The target is an amphi-Trp domain-containing protein from Rhodobacterales.

Target sequence, possibly a single domain of the protein: MDHPDGKFLHESLQDRKSVKALLEALTKAIGKGELTLNDDDNALTLPLDKLLSLMIKADRTDGRCSVDIRLTWTEQASAAAKKTNPSVS

Starting nanobody, numbered sequentially along the chain: QVQLVESGGGLVQAGDSLRLSCAASGRTSSRNPMGWFRQALGKEREFVAVISGSEGSTYYTDSVKGRFTISRDNAKNTVYLQMNSLKPEDTAVYYCARQDIEISDDYYNEDLYRYWGQGTQVTVSS

All structures and effects here are computed predictions, and none has been measured experimentally.

## Variant 1: Asp111Tyr

What does Asp111Tyr, in the nanobody's CDR3 loop, do to binding?

Result: It is predicted to strengthen binding and becomes the current lead. The aspartate formed a salt bridge with Lys17 on the target's helix. Tyrosine gives that up but still lies against the lysine, and its backbone gains a hydrogen bond to target Ser18. Binder Ile103 also reaches target Leu26. A ring along the lysine's hydrocarbon stem may be worth more than an exposed charge pair.

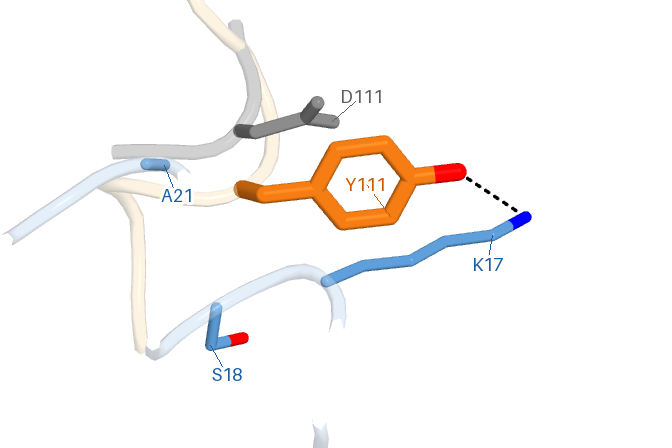
Asp111Tyr beside target Lys17, Ser18 and Ala21, with the old side chain gray, the new one orange and target residues blue. The close-ups each come from a single predicted structure, whose polar contacts are dashed; the description keeps to bonds found in a majority of the models.

## Variant 2: Ile101Leu

Does Ile101Leu, a swap between isomers in CDR3, matter?

Result: Predicted binding is essentially unchanged, so isoleucine stays. Both side chains rest against target Phe8 and His10, which seem indifferent to where the chain branches.

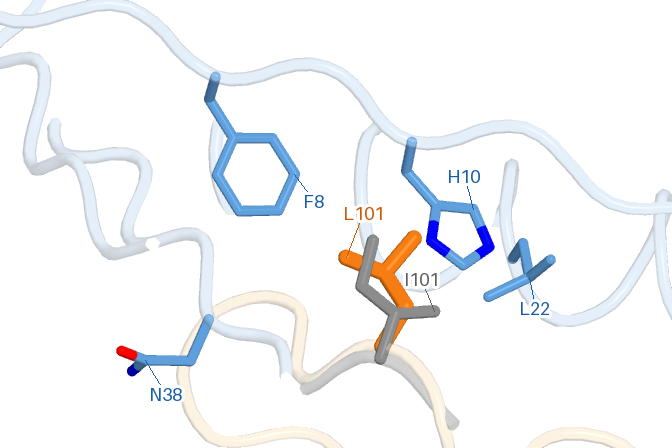
Ile101Leu with target Phe8, His10, Leu22 and Asn38.

## Variant 3: Ser29Thr

What comes of adding a methyl group in CDR1 with Ser29Thr?

Result: The substitution is computed to be neutral and is not kept. Threonine still touches target Asp40 but lacks the hydrogen bond that serine makes to it in the current lead, suggesting that this bond contributes little.

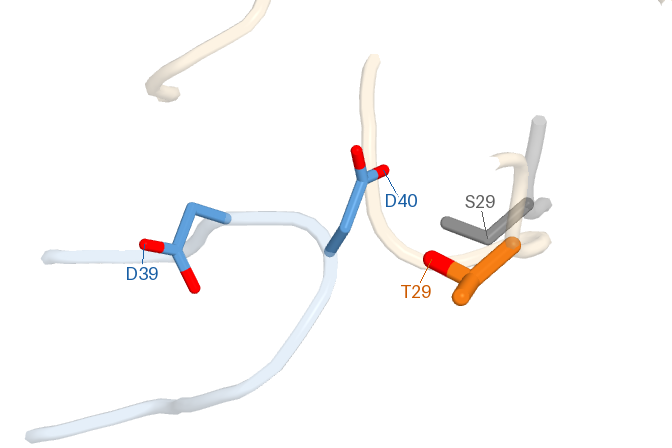
Ser29Thr near target Asp39 and Asp40.

## Variant 4: Asn109Phe

How does CDR3 take the aromatic substitution Asn109Phe?

Result: It is predicted to impair binding severely and is discarded. The asparagine only grazes target Ala21 and Glu24, and with phenylalanine the complex can no longer be modelled reliably. The ring might crowd the helix or reshape the loop, but the contacts do not reveal the cause.

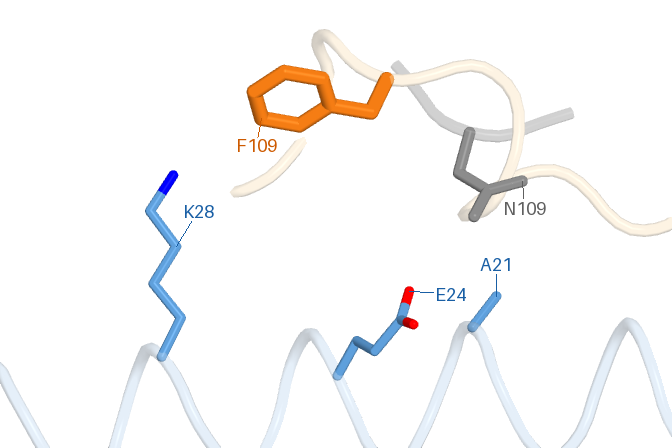
Asn109Phe with target Ala21, Glu24 and Lys28.

## Variant 5: Asn32Leu

What happens when Asn32Leu trades an amide for a hydrocarbon in CDR1?

Result: The change is computed to be favorable and joins Tyr111 in the current lead. Asparagine made a hydrogen bond to the backbone of target Asp40, whereas leucine nestles against Asn38, Asp39 and Asp40. Binder Arg114 also gains a hydrogen bond to the backbone of target Leu13. Even a polar loop has carbon surface to cover, and the broader fit probably outweighs the lost bond.

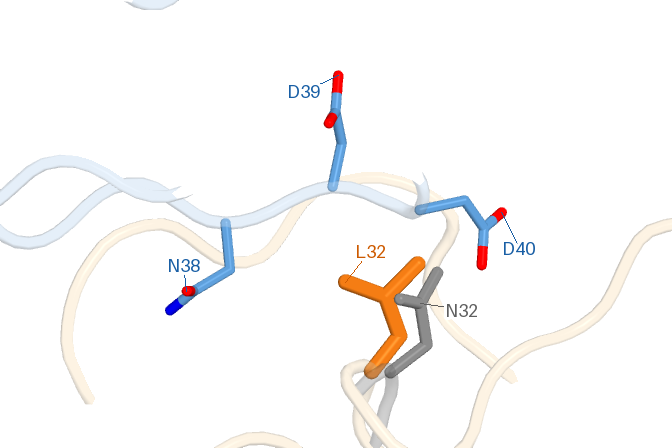
Asn32Leu beside target Asn38, Asp39 and Asp40.

## Variant 6: Tyr111Gln

How does a flexible, polar side chain fare in CDR3 with Tyr111Gln?

Result: The substitution is predicted to weaken binding, so tyrosine remains. Glutamine keeps contact with target Lys17, but the backbone hydrogen bond to Ser18 disappears, as does binder Arg114's bond to target Leu13. The ring may help hold this stretch of the loop in place.

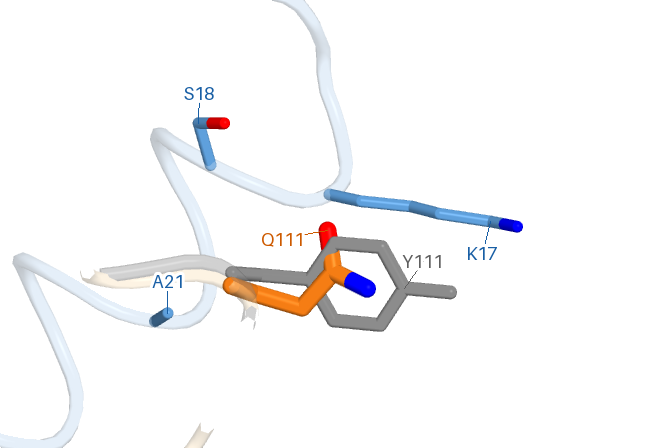
Tyr111Gln with target Lys17, Ser18 and Ala21.

## Variant 7: Ile103Gln

What is the effect of Ile103Gln, in the middle of CDR3?

Result: It is computed to be strongly unfavorable and is dropped. Isoleucine sits among target Leu22, Ala25 and Leu37, a nonpolar patch where helix meets strand. The glutamine variant yields no dependable bound structure. A likely reason is that its amide would shed water without finding hydrogen-bond partners among those side chains.

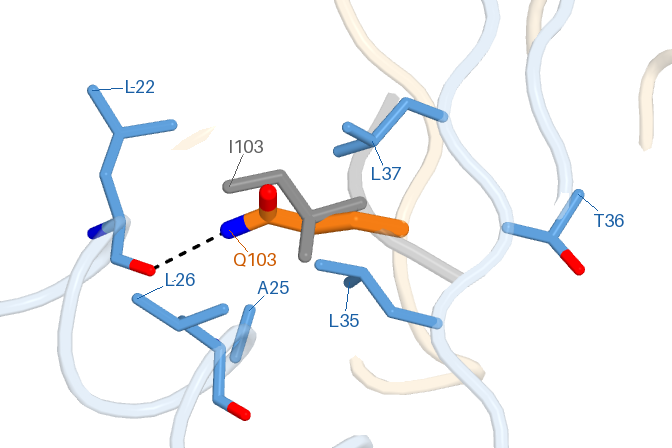
Ile103Gln among target Leu22, Ala25, Leu26 and Leu37.

## Variant 8: Ser54Gly/Glu102Val

What follows from pairing substitutions in CDR2 and CDR3 as Ser54Gly/Glu102Val?

Result: The pair is predicted to impair binding, and neither is kept. Binder position 54 has no consistent target contact either way. Val102 retains the backbone pairing with target Asn38 but lacks glutamate's additional hydrogen bond to it.

Further along, binder Ser104 loses its hydrogen bonds to target Thr36 and touches Ala25 instead, while binder Asp106 leaves Ala25. This looks like CDR3 slipping along the edge of the target's strand, though the blame cannot be assigned to one substitution.

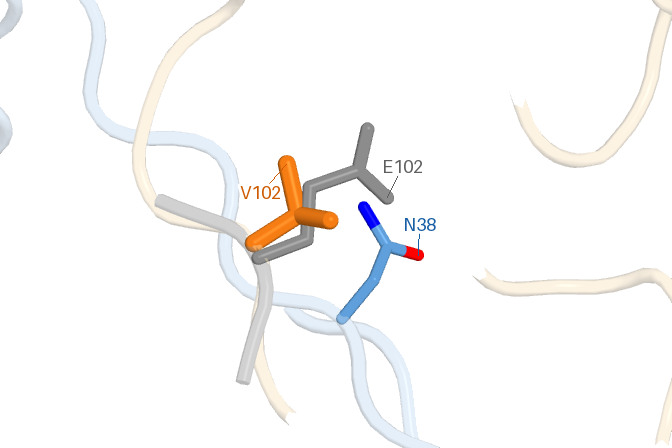
Glu102Val beside target Asn38.

## Variant 9: Ile103Val

Does removing one carbon from CDR3 with Ile103Val make a difference?

Result: Binding is predicted to stay about the same, and isoleucine is retained. Valine keeps target Ala25 and Leu37 and touches Leu26 in place of Leu22. Set beside the glutamine variant, this suggests that the patch needs nonpolar character but allows some latitude in size.

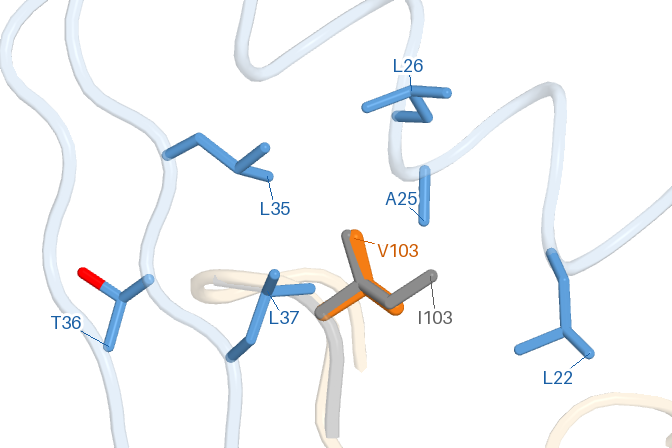
Ile103Val among target Leu22, Ala25, Leu26 and Leu37.

## Variant 10: Tyr111Leu

How does an aliphatic side chain compare with an aromatic one in Tyr111Leu?

Result: Leucine is computed to be unfavorable and is set aside. Like glutamine, it contacts target Lys17 without the backbone hydrogen bond to Ser18. Tyrosine has now outperformed acidic, polar and aliphatic alternatives, so its size or flat shape probably matters more than hydrophobicity alone.

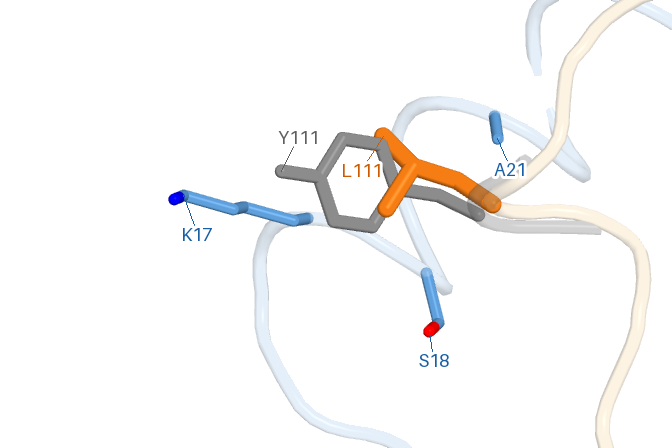
Tyr111Leu with target Lys17, Ser18 and Ala21.

## Variant 11: Ile101Leu/Glu102Ala

What do the neighboring CDR3 substitutions Ile101Leu/Glu102Ala do together?

Result: They are predicted to improve binding, and both enter the current lead. Leu101 touches the same target residues as isoleucine: Phe8, His10 and Leu22. Ala102 keeps the backbone pairing with target Asn38 while giving up glutamate's extra hydrogen bond. Binder Ser29 also loses a hydrogen bond to target Asp40, and binder Asp105 its salt bridge with target Lys32.

These losses do not explain a gain. One possibility is that removing a negative charge helps near the target's acidic loop, Asp39 to Asp41, although the variant containing Val102 shows that this is no guarantee.

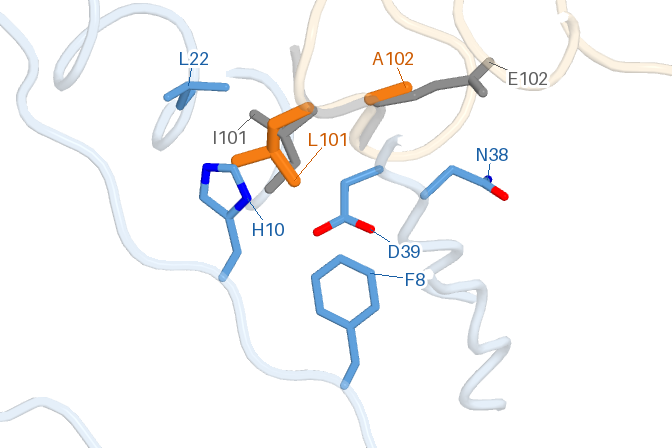
Ile101Leu/Glu102Ala with target Phe8, His10, Leu22, Asn38 and Asp39.

## Variant 12: Tyr108Met

What does Tyr108Met, another CDR3 substitution, change?

Result: It has no appreciable effect on predicted binding and is not adopted. Neither side chain makes lasting contact with the target, a reminder that a residue can lie in CDR3 yet outside the interface.

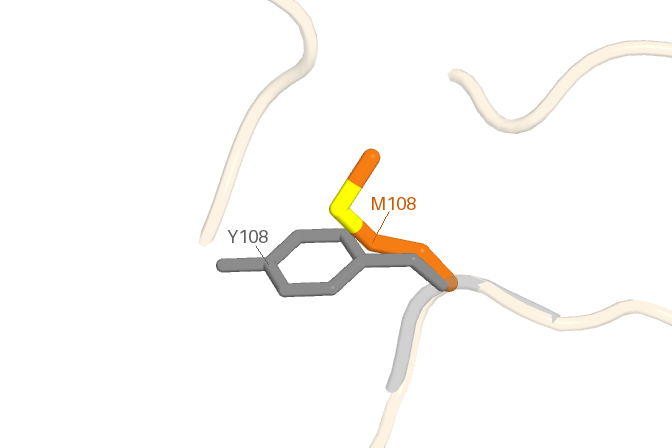
Tyr108Met, with no target residue close enough to be drawn.

## Variant 13: Leu32Tyr/Ser104Ala

How does the nanobody respond to Leu32Tyr/Ser104Ala, spanning CDR1 and CDR3?

Result: The combination is predicted to weaken binding sharply and is rejected. In the current lead, Leu32 lies against target Asp39 and Asp40, while Ser104 bonds to the backbone of target Thr36 through both its own backbone and its hydroxyl. The variant has no trustworthy binding arrangement. Tyrosine may be too bulky, the missing hydroxyl may loosen the strand pairing, or both.

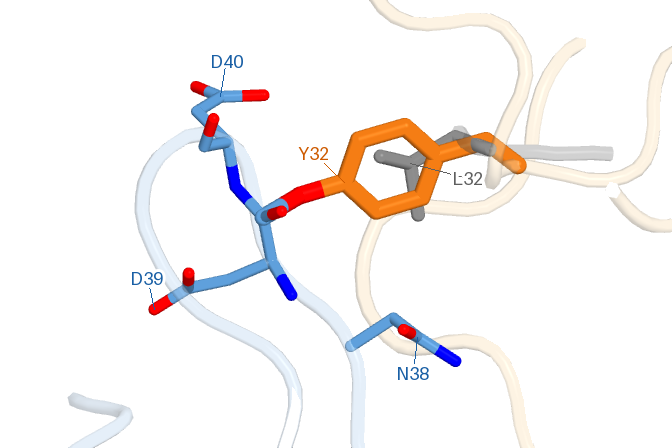
Leu32Tyr near target Asn38, Asp39 and Asp40.

## Variant 14: Arg98Asp/Leu101Asn

What happens early in CDR3 with Arg98Asp/Leu101Asn?

Result: This pair is computed to be highly unfavorable, so the current lead stands. Arg98 formed a salt bridge with target Asp40, and Leu101 covered target Phe8, His10 and Leu22. No convincing complex emerges for the variant. Aspartate would be expected to repel the acidic loop, and asparagine to suit the largely nonpolar patch poorly, but their effects cannot be separated.

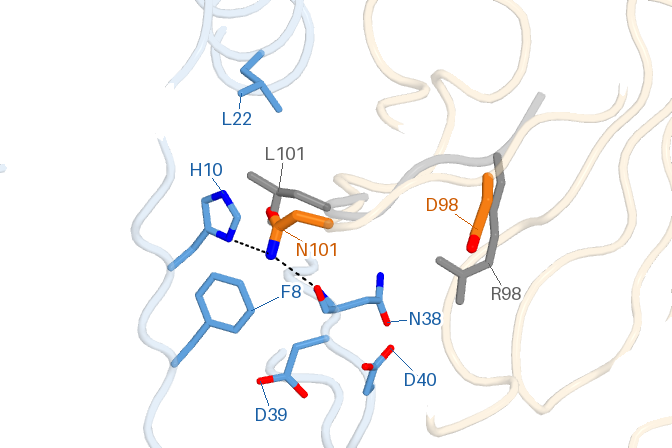
Arg98Asp/Leu101Asn with target Phe8, His10, Leu22, Asp39 and Asp40.

## Variant 15: Leu101Ile

What does the reversion Leu101Ile do now that alanine is next door?

Result: It is computed to be neutral, and leucine stays. Contacts with target Phe8, His10 and Leu22 persist. At target Asp40, binder Arg27 gains a contact and binder Ser29 loses its backbone hydrogen bond. Since the two isomers again perform alike, the gain in variant 11 most likely came from Glu102Ala.

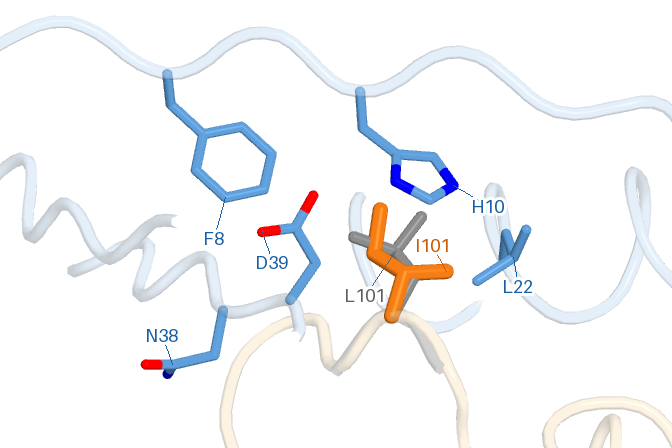
Leu101Ile with target Phe8, His10, Leu22, Asn38 and Asp39.

## Variant 16: Asp100His/Asp106Tyr

What if two CDR3 aspartates become rings, in Asp100His/Asp106Tyr?

Result: Predicted binding hardly moves, and neither substitution is carried forward. Asp100 only skimmed the target, whereas histidine hydrogen-bonds to its Gln14. Tyr106 trades the salt bridge with target Lys28 for contact along Glu24, Ala25 and Lys28, including a hydrogen bond to Glu24. Binder Asn109 also engages target Ala21 and Glu24.

Meanwhile, binder Ser29 loses its backbone bond to target Asp40, and binder Ile103 leaves target Leu26. The gains and losses may simply cancel.

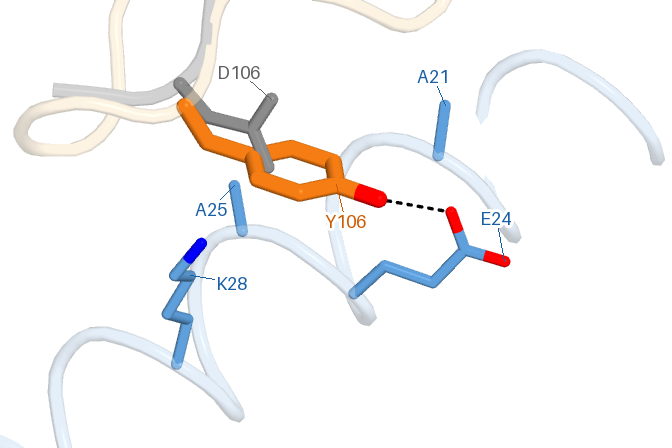
Asp106Tyr beside target Ala21, Glu24, Ala25 and Lys28.

## Variant 17: Ser29Thr/Asp100Phe/Leu101Phe/Asp106Asn

How does Ser29Thr/Asp100Phe/Leu101Phe/Asp106Asn play out across CDR1 and CDR3?

Result: The set is predicted to leave binding much as it was and is not retained. Phe100 settles against target His10 and Ser12, and Phe101 adds target Leu37 to leucine's contacts. However, Thr29 all but lets go of target Asp40, and Asn106 stays on target Ala25 without the salt bridge to Lys28. There appears to be room for aromatic rings, though their added contact may only offset the lost polar interactions.

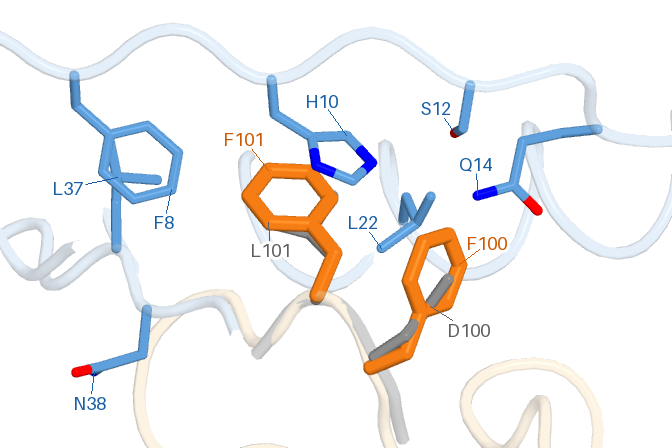
Asp100Phe/Leu101Phe with target Phe8, His10, Ser12, Leu22 and Leu37.

## Variant 18: Ser30Asn/Glu55Asp/Ala102Leu/Asp106Glu

What is the effect of Ser30Asn/Glu55Asp/Ala102Leu/Asp106Glu, which touches all three CDRs?

Result: The combination is predicted to strengthen binding and becomes the current lead. Binder positions 30 and 55 have no stable target contact before or after. Leu102 preserves the backbone pairing with target Asn38, and Glu106 keeps both the Ala25 contact and the Lys28 salt bridge.

The contacts shift elsewhere: binder Ser29 gains a hydrogen bond to target Asp40 and binder Arg31 moves against that residue, while binder Leu101 and Ile103 lose target Leu22 and Leu26, respectively. A closer CDR1 fit may explain the gain, but no single substitution can be credited.

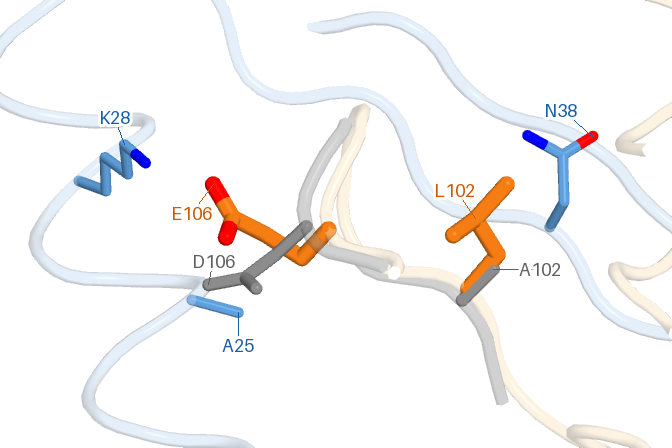
Ala102Leu/Asp106Glu with target Ala25, Lys28 and Asn38.

## What this target wants from a binder

Variant 18 is the best design overall, with a confidently modelled interface and predicted binding far stronger than the starting nanobody's. It carries Ser30Asn/Asn32Leu/Glu55Asp/Ile101Leu/Glu102Leu/Asp106Glu/Asp111Tyr.

Final sequence: QVQLVESGGGLVQAGDSLRLSCAASGRTSNRLPMGWFRQALGKEREFVAVISGSDGSTYYTDSVKGRFTISRDNAKNTVYLQMNSLKPEDTAVYYCARQDLLISDEYYNEYLYRYWGQGTQVTVSS

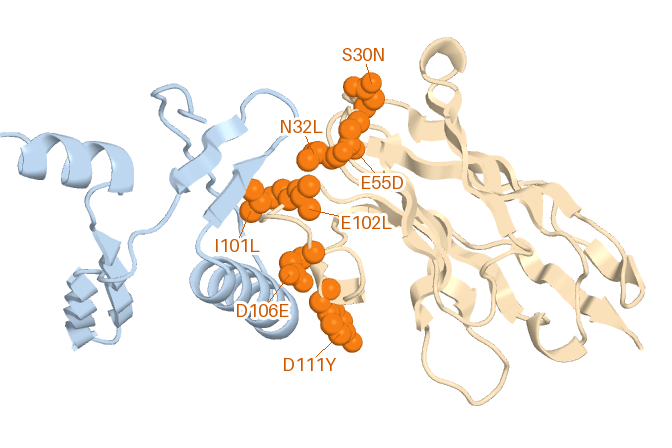
The whole final complex, with the target pale blue, the binder pale orange and side chains that differ from the start as orange spheres.

The predictions favor a nonpolar center in CDR3. Binder position 103 suits isoleucine or valine against the target's patch around Leu22, Ala25 and Leu37, with binder Leu112 covering target Ala21 and Leu22 nearby. Position 101 takes leucine or isoleucine against target Phe8 and His10. Alongside, binder residues 102 and 104 pair backbone to backbone with target Asn38 and Thr36. The better designs have alanine or leucine at 102 and keep serine at 104.

At the target's acidic loop, the favored arrangement is binder Leu32 with positive and hydrogen-bonding neighbors. Binder Arg27 and Arg98 form salt bridges to target Asp40, while binder Ser29 and Arg31 add hydrogen bonds. Along the target's helix, tyrosine is preferred at binder position 111, beside Lys17 and Ser18. An acidic residue at binder position 106 complements target Lys28, though it appears replaceable.

The predictions argue against glutamine at binder position 103, phenylalanine at 109, and aspartate, glutamine or leucine at 111. They also disfavor Ser54Gly/Glu102Val, Leu32Tyr/Ser104Ala and Arg98Asp/Leu101Asn, each known only as a pair. Extra contacts at the margins bring no dependable benefit, and the favored designs all preserve the nonpolar center and the backbone pairing beside it.